# Shaping a nanobody against a HEAT repeat protein

The target was a HEAT repeat domain-containing protein from Nitrospirales, possibly a single domain of it. The site lay on helices that mix hydrophobic and charged side chains. All structures and binding effects described here were inferred by computation, and none was observed experimentally.

Target sequence: MYIKTDPKNSEGSSRTLLFHQDPDIRLDAALQLGGDTNRIADQRLALEALTTALEDPCSTVQEAVLQSLMRMSVKNG

Starting nanobody, numbered sequentially along the chain: QVQLQESGGGLVQAGGSLRLSCAVSGISSSSDTMYWYRQAPGKQRELVAIIFFDDIIEYADSAKGRFTISRDNTKNTVYLQMDNLKPEDTAVYYCNALKNLRHYWGQGTQVTVSS

The predicted pose of the binder on its target:
């Protein structure tokens, strides 16, 4: 019930990683996307957001993105 | 080789419109995620619009309601229609494609919005 609009689900975190102006908030979003915290149906959108953010201007966000992509690759394999 | 070439930039007065084009070769724009970014002098590059491989579209808040991304599969071209332009939209606009986990960049097209 309360989770359907949670901005920390995969869809909300994907948009945060893509567009939020604060790199610390983008960092948290990147890490959350790599954690299998919620809906498996959102995992494809999370992958798209993470691969988009490989070009994030902040190096610590880039590192978190790479870490999360590696975690998702192990889960899918 | 993947190549992206932007065009359509220029000088326009505030309130005006421009349509940017990104001609794509070496990949199909219809099967890959395509992006528009912009970078104003002295600022970080920021994402403006995305059209995902499955045609889901997302915009930055600064662009929502004013900018429209689209693609024409027959011309392998991606567009950014920019309406109600503001001086803060002044930037170099870059097209980008994602293929095989690599981002490919165009050279950029300058958009200048005067008051």
């Amino acid at each position: 019930m309360y989770i359907k609009t949670d901005p920390k689900n995969s869809e909300g975190s994907s948009r945060t990683l893509l567009f939020h102006q604060d790199p610390d908030i983008r960092l948290d979003a990147a890490l959350q996307l790599g954690g299998d915290t919620n809906r498996i149906a959102d995992q494809r959108l999370a992958l798209e957001a993470l691969t988009t953010a490989l070009e994030d201007p902040c190096s610590t966000v880039q590192e978190a993105v790479l870490q999360s992509l590696m975690r998702m690759s192990v889960k899918n394999g | 080789q993947v190549q992206l070439q932007e065009s359509g930039g220029g000088l326009v007065q505030a309130g005006g419109s421009l349509r940017l084009s990104c001609a794509v070769s070496g990949i199909s724009s219809s099967s890959d995620t395509m992006y528009w970014y912009r970078q104003a002098p002295g600022k970080q590059r920021e994402l403006v619009a995305i059209i995902f491989f499955d045609d889901i579209i997302e915009y930055a808040d600064s662009a929502k309601g004013r900018f429209t991304i689209s693609r024409d599969n027959t011309k392998n071209t991606v567009y950014l229609q920019m309406d109600n332009l503001k001086p803060e939209d002044t930037a170099v606009y870059y097209c980008n494609a994602l293929k095989n986990l690599r981002h490919y960049w165009g050279q950029g097209t300058q958009v200048t919005v005067s008051s």

In the starting model, the binder's Leu47, Ile50 and Ala60 gathered around target Phe19, while its Glu58 and Asp61 formed salt bridges with target Arg15. Binder Thr33 and Tyr35 hydrogen-bonded to target Glu48 and Thr52, respectively. Each variant was built from, and compared with, the best design so far, called the reference.

## CDR2 and its neighbouring loops

The first variant combined F53L, D54I and L98G, and predicted affinity decreased. Binder Phe53 had rested against target Arg44 and Glu48, binder Leu98 had grazed the target, and binder Asp54 had no stable contact. The variant could not be placed reliably, so no single mutation could be blamed.

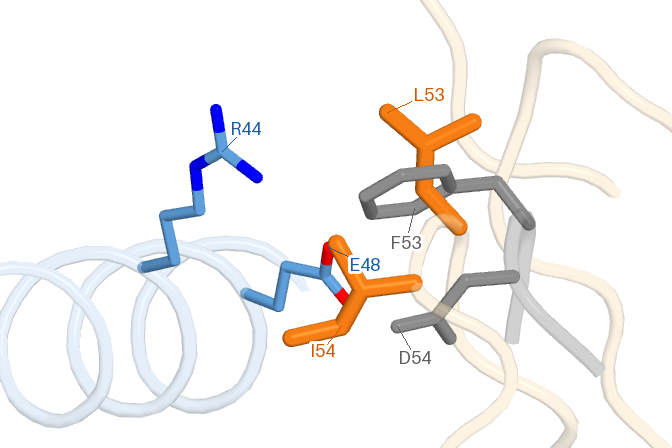
F53L and D54I with target Arg44 and Glu48; close-ups show old side chains in gray, new ones in orange and target residues in blue. In every panel, a dashed line is a polar contact in that particular model; the text follows the consensus of the predictions, so the two can differ.

F52W, in CDR2, increased predicted affinity greatly. The phenylalanine had only brushed target Leu18 and Glu48, whereas tryptophan packed against target Leu18, Leu45 and Ala49. Its larger ring system probably filled a hydrophobic hollow between the helices. This variant became the reference.

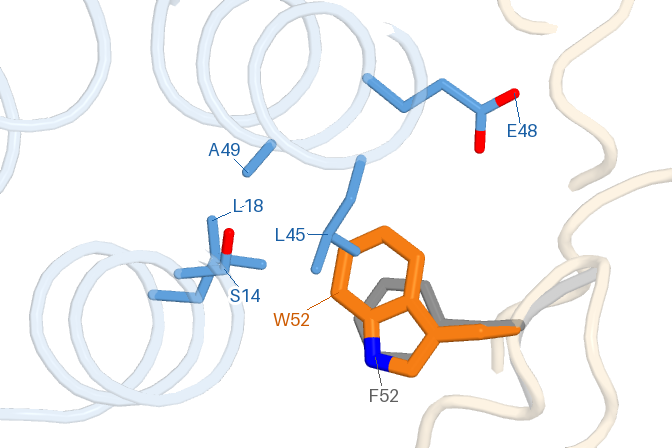
F52W with target Leu18, Leu45, Glu48 and Ala49, the old binder laid onto the new pose.

S31Y, I50Y and L101I together caused a large decrease in predicted affinity. In the reference, the backbone of binder Ser31 hydrogen-bonded to target Arg44, binder Ile50 touched target Phe19, and binder Leu101 lay against target Leu47. The tyrosines may have crowded the interface, but no dependable pose emerged to show it.

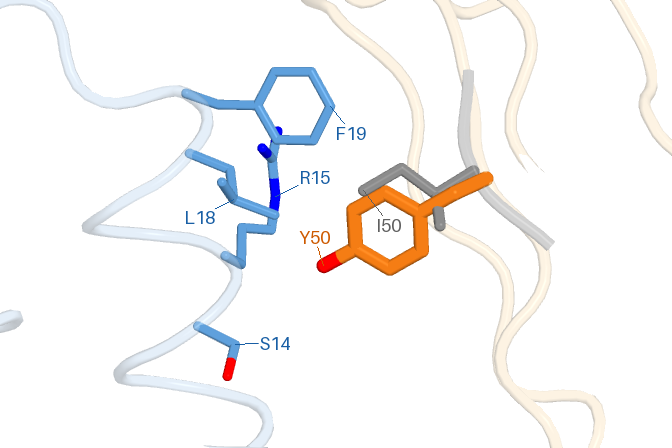
I50Y with target Ser14, Arg15, Leu18 and Phe19.

With W52M, E58W and H103L, predicted affinity decreased sharply. Binder Met52 only skimmed target Leu45 and Glu48. Binder Trp58 spread across the helix bearing target Arg15 but gave up the salt bridge to it, and the binder's Tyr59 and Asp61 lost their bonds to that arginine too. Binder Leu103 traded a hydrogen bond with target Thr52 for contact with target Glu55. The new packing apparently could not repay these combined losses.

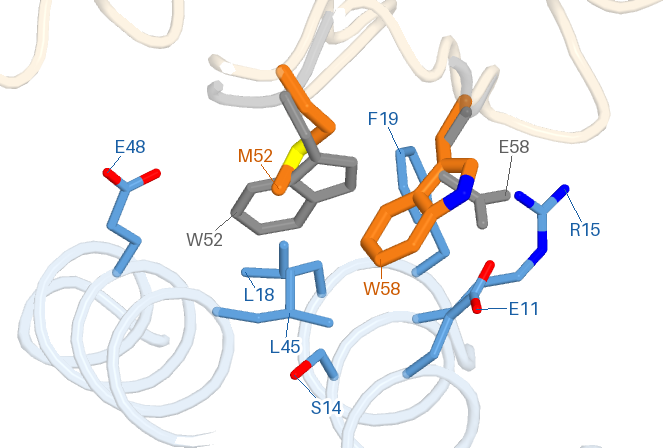
E58W and W52M with target residues including Arg15, Leu18, Phe19 and Leu45.

The combination of I50W, F53Q and L101A decreased predicted affinity greatly. Binder Phe53 had covered target Arg44, Leu45 and Glu48, whose aliphatic portions can support an aromatic ring. Losing that ring, trimming binder Leu101 or adding bulk beside target Phe19 could each have hurt, but the complex was too uncertain to interpret.

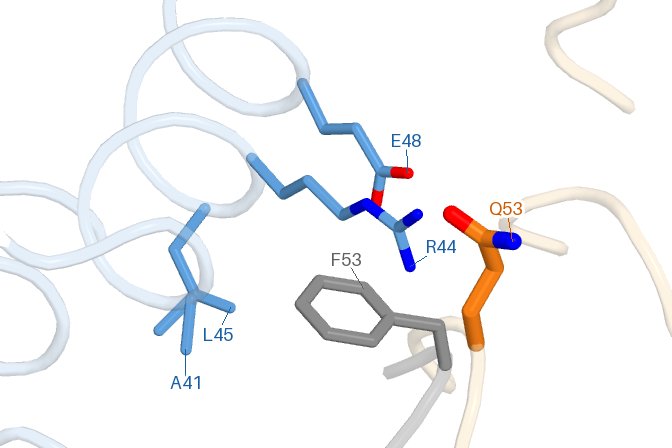
F53Q with target Ala41, Arg44, Leu45 and Glu48.

## CDR3 and the target's leucines

S31A, L98I and L101F brought a steep decrease in predicted affinity. Binder Leu98 had leaned on target Glu48, and binder Leu101 on target Leu47. Both replacements remained hydrophobic, so shape may have mattered, although three simultaneous mutations and no trustworthy pose left the cause open.

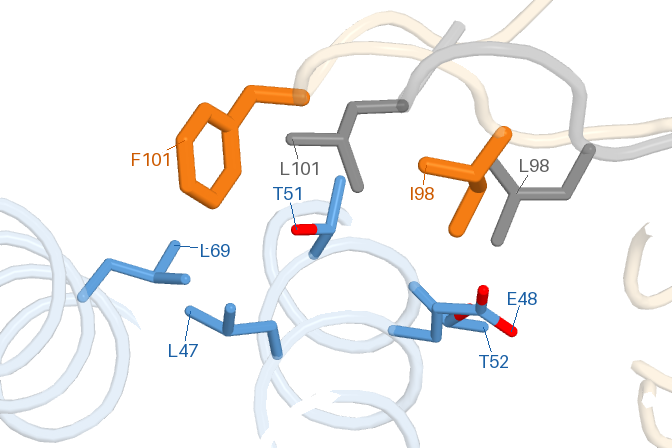
L98I and L101F with target Leu47, Glu48, Thr51 and Thr52.

W52V alone decreased predicted affinity greatly. The model no longer settled on a binding mode. Valine is hydrophobic but short, and probably could not span target Leu18, Leu45 and Ala49 as tryptophan had.

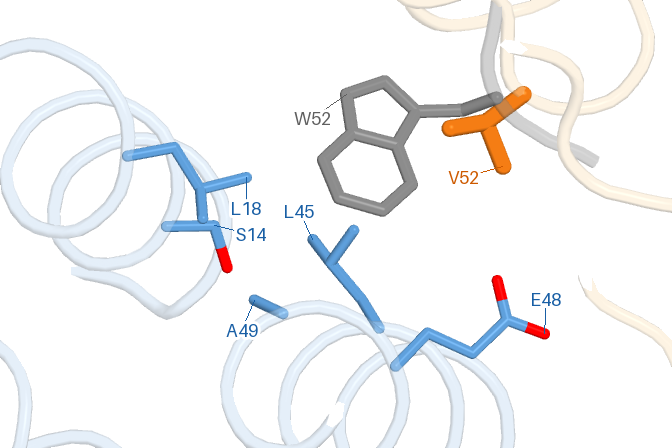
W52V with target Leu18, Leu45 and Ala49, the variant laid onto the earlier design's pose.

For W52L, the decrease in predicted affinity was also large, again without a reliable pose. Leucine reaches further than valine, but lacks the broad, flat surface that seemed to suit this hollow.

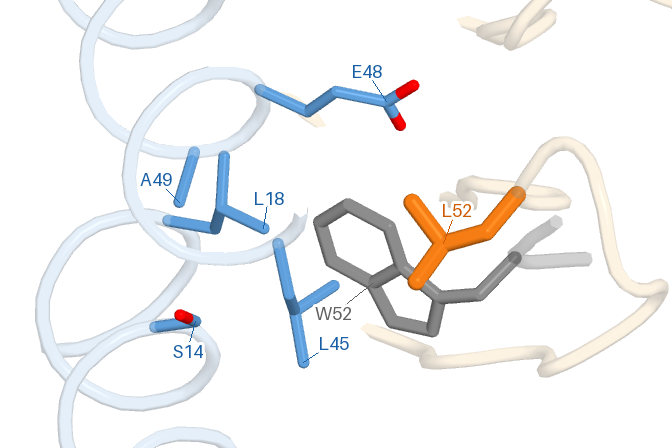
W52L with target Leu18, Leu45 and Ala49.

L101V, in CDR3, decreased predicted affinity. Valine still touched target Leu47, and binder Asp32 even gained a salt bridge with target Arg44. The contacts therefore did not explain the loss, though the shorter side chain may have packed less snugly.

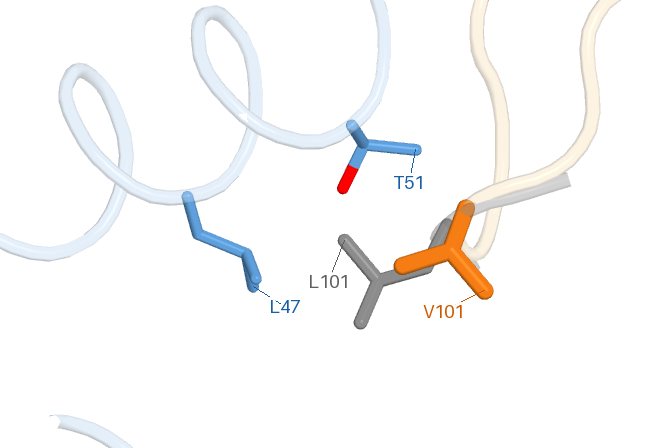
L101V with target Leu47 and Thr51.

W52I led to a large decrease in predicted affinity, and the binder could not be positioned with confidence. Isoleucine, like valine and leucine, apparently failed to replace the ring's packing against the target's leucines. Hydrophobicity alone seemed insufficient here.

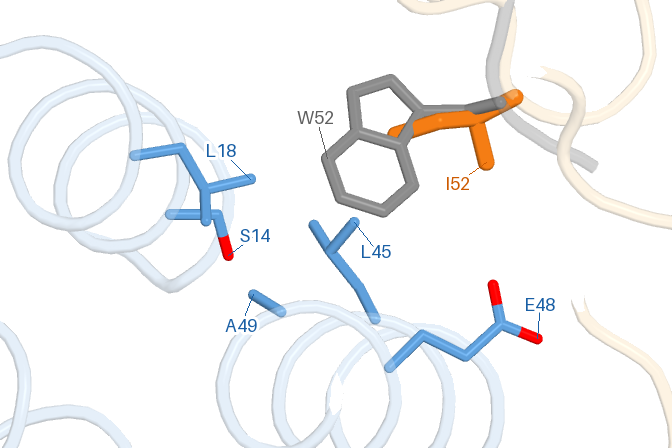
W52I with target Leu18, Leu45 and Ala49, the variant laid onto the earlier design's pose.

## Around target Glu48 and Thr52

With Y35W, in CDR1, predicted affinity decreased. Tryptophan kept contact with target Thr52 and also reached target Leu18, but the tyrosine's hydrogen bond to the threonine disappeared. A well-placed polar group was probably worth more than the added surface.

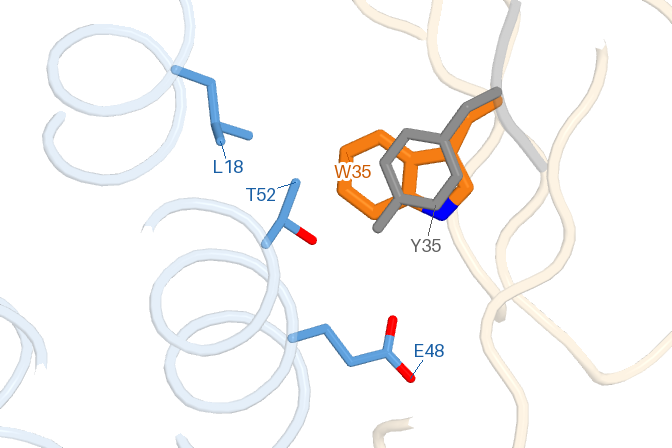
Y35W with target Leu18, Glu48 and Thr52.

L98F decreased predicted affinity sharply. The binder's leucine had fitted against target Glu48, where a rigid ring may have been too bulky. No credible model of the complex was available to confirm this.

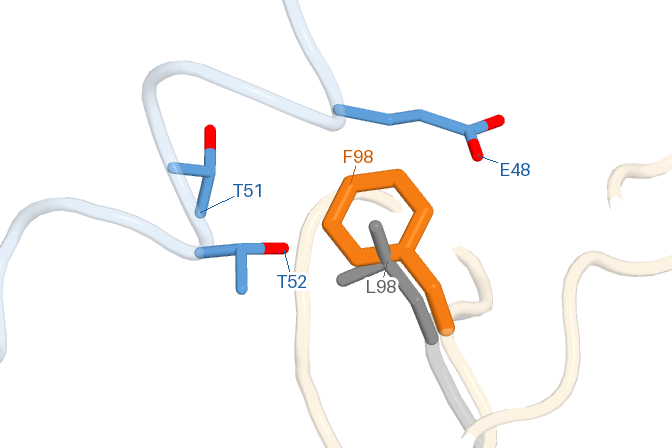
L98F with target Glu48, Thr51 and Thr52.

## The Phe19 helix and the polar rim

D54N, in CDR2, increased predicted affinity. Binder Asp54 had sat near target Glu11, placing two negative charges close together. Asparagine formed no lasting contact, so the gain plausibly came from relieving repulsion. Binder Trp52 also gained packing against target Glu48. This variant, carrying F52W and D54N, became the reference.

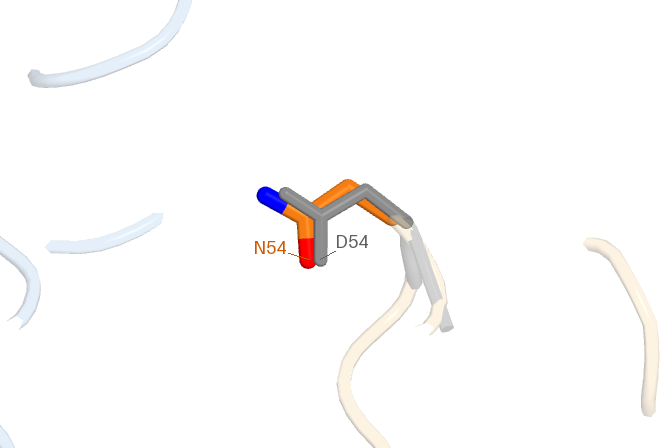
D54N, with no target residue close enough to be drawn.

After I50R, predicted affinity decreased greatly. The binder's isoleucine had lain against target Phe19, and the variant had no well-defined pose. Burying a long, charged side chain there, near target Arg15, was probably costly.

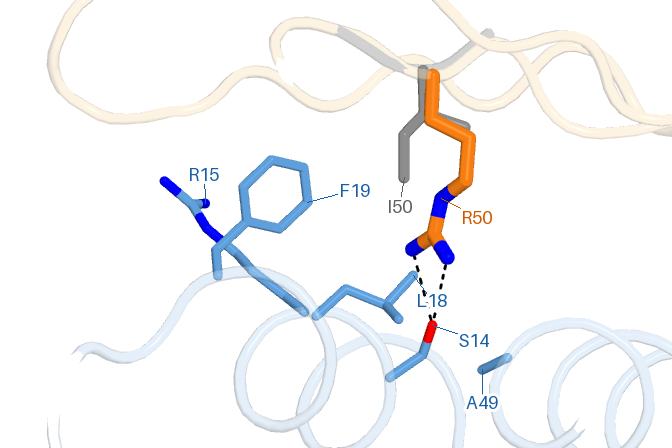
I50R with target Arg15, Leu18 and Phe19.

D32T, E58Q and K99Y together produced an increase in predicted affinity. Binder Gln58 lost the salt bridge but still packed against target Arg15 and Phe19, and it added hydrogen bonds to target Ser14 and the backbone of target Glu11. Unlike a carboxylate, its amide can donate hydrogen bonds. Binder Asp32 had only grazed target Arg44, and neither Thr32 nor Tyr99 of the binder held a steady contact. The glutamine offered the most visible explanation, but was never tested alone. All three mutations entered the reference.

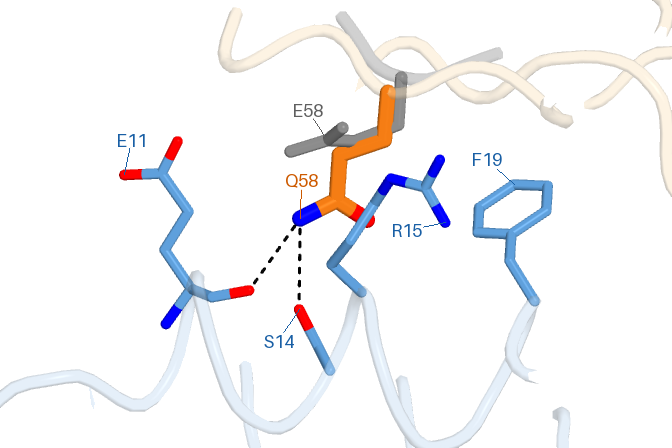
E58Q with target Glu11, Ser14, Arg15 and Phe19.

S31G left predicted affinity essentially unchanged. This CDR1 position bonded to target Arg44 through its backbone, which glycine also did. The reference kept its serine.

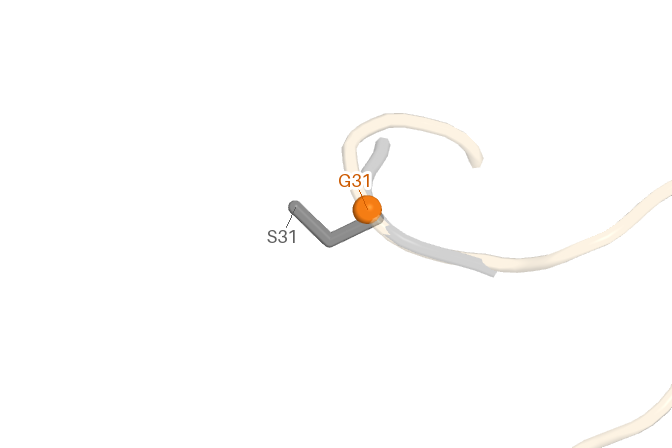
S31G, with no target residue close enough to be drawn.

## The whole interface

The best design overall carried D32T, F52W, D54N, E58Q and K99Y. Its predicted affinity was far above that of the starting nanobody, and its interface was modelled with confidence.

Final sequence: QVQLQESGGGLVQAGGSLRLSCAVSGISSSSTTMYWYRQAPGKQRELVAIIWFNDIIQYADSAKGRFTISRDNTKNTVYLQMDNLKPEDTAVYYCNALYNLRHYWGQGTQVTVSS

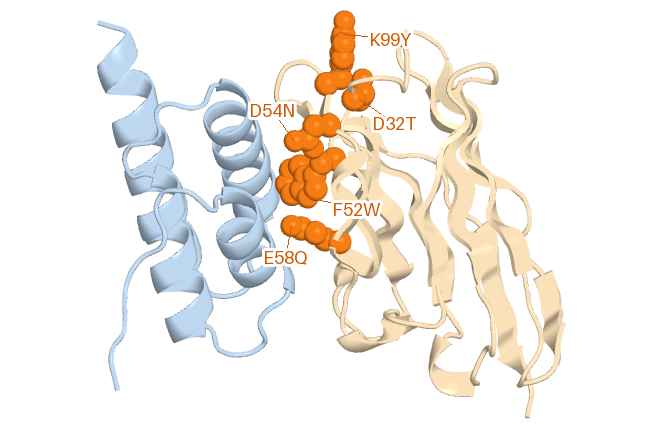
The final complex, with the target pale blue, the binder pale orange and side chains that differ from the start as orange spheres.

Above all, the predictions favored tryptophan at binder position 52, against target Leu18, Leu45 and Ala49. Around it they favored the binder's Ile50 on target Phe19, its Tyr35 bonded to target Thr52, and its leucines at 98 and 101. Binder Phe53 also stayed, though it was only ever changed alongside other residues.

Near target Glu11, the predictions preferred neutral amides to acids at binder position 54 and, less certainly, 58, with the binder's Tyr59 and Asp61 still holding target Arg15. They argued against smaller side chains at binder positions 52 and 101, arginine at 50, and added bulk at 35 or 98.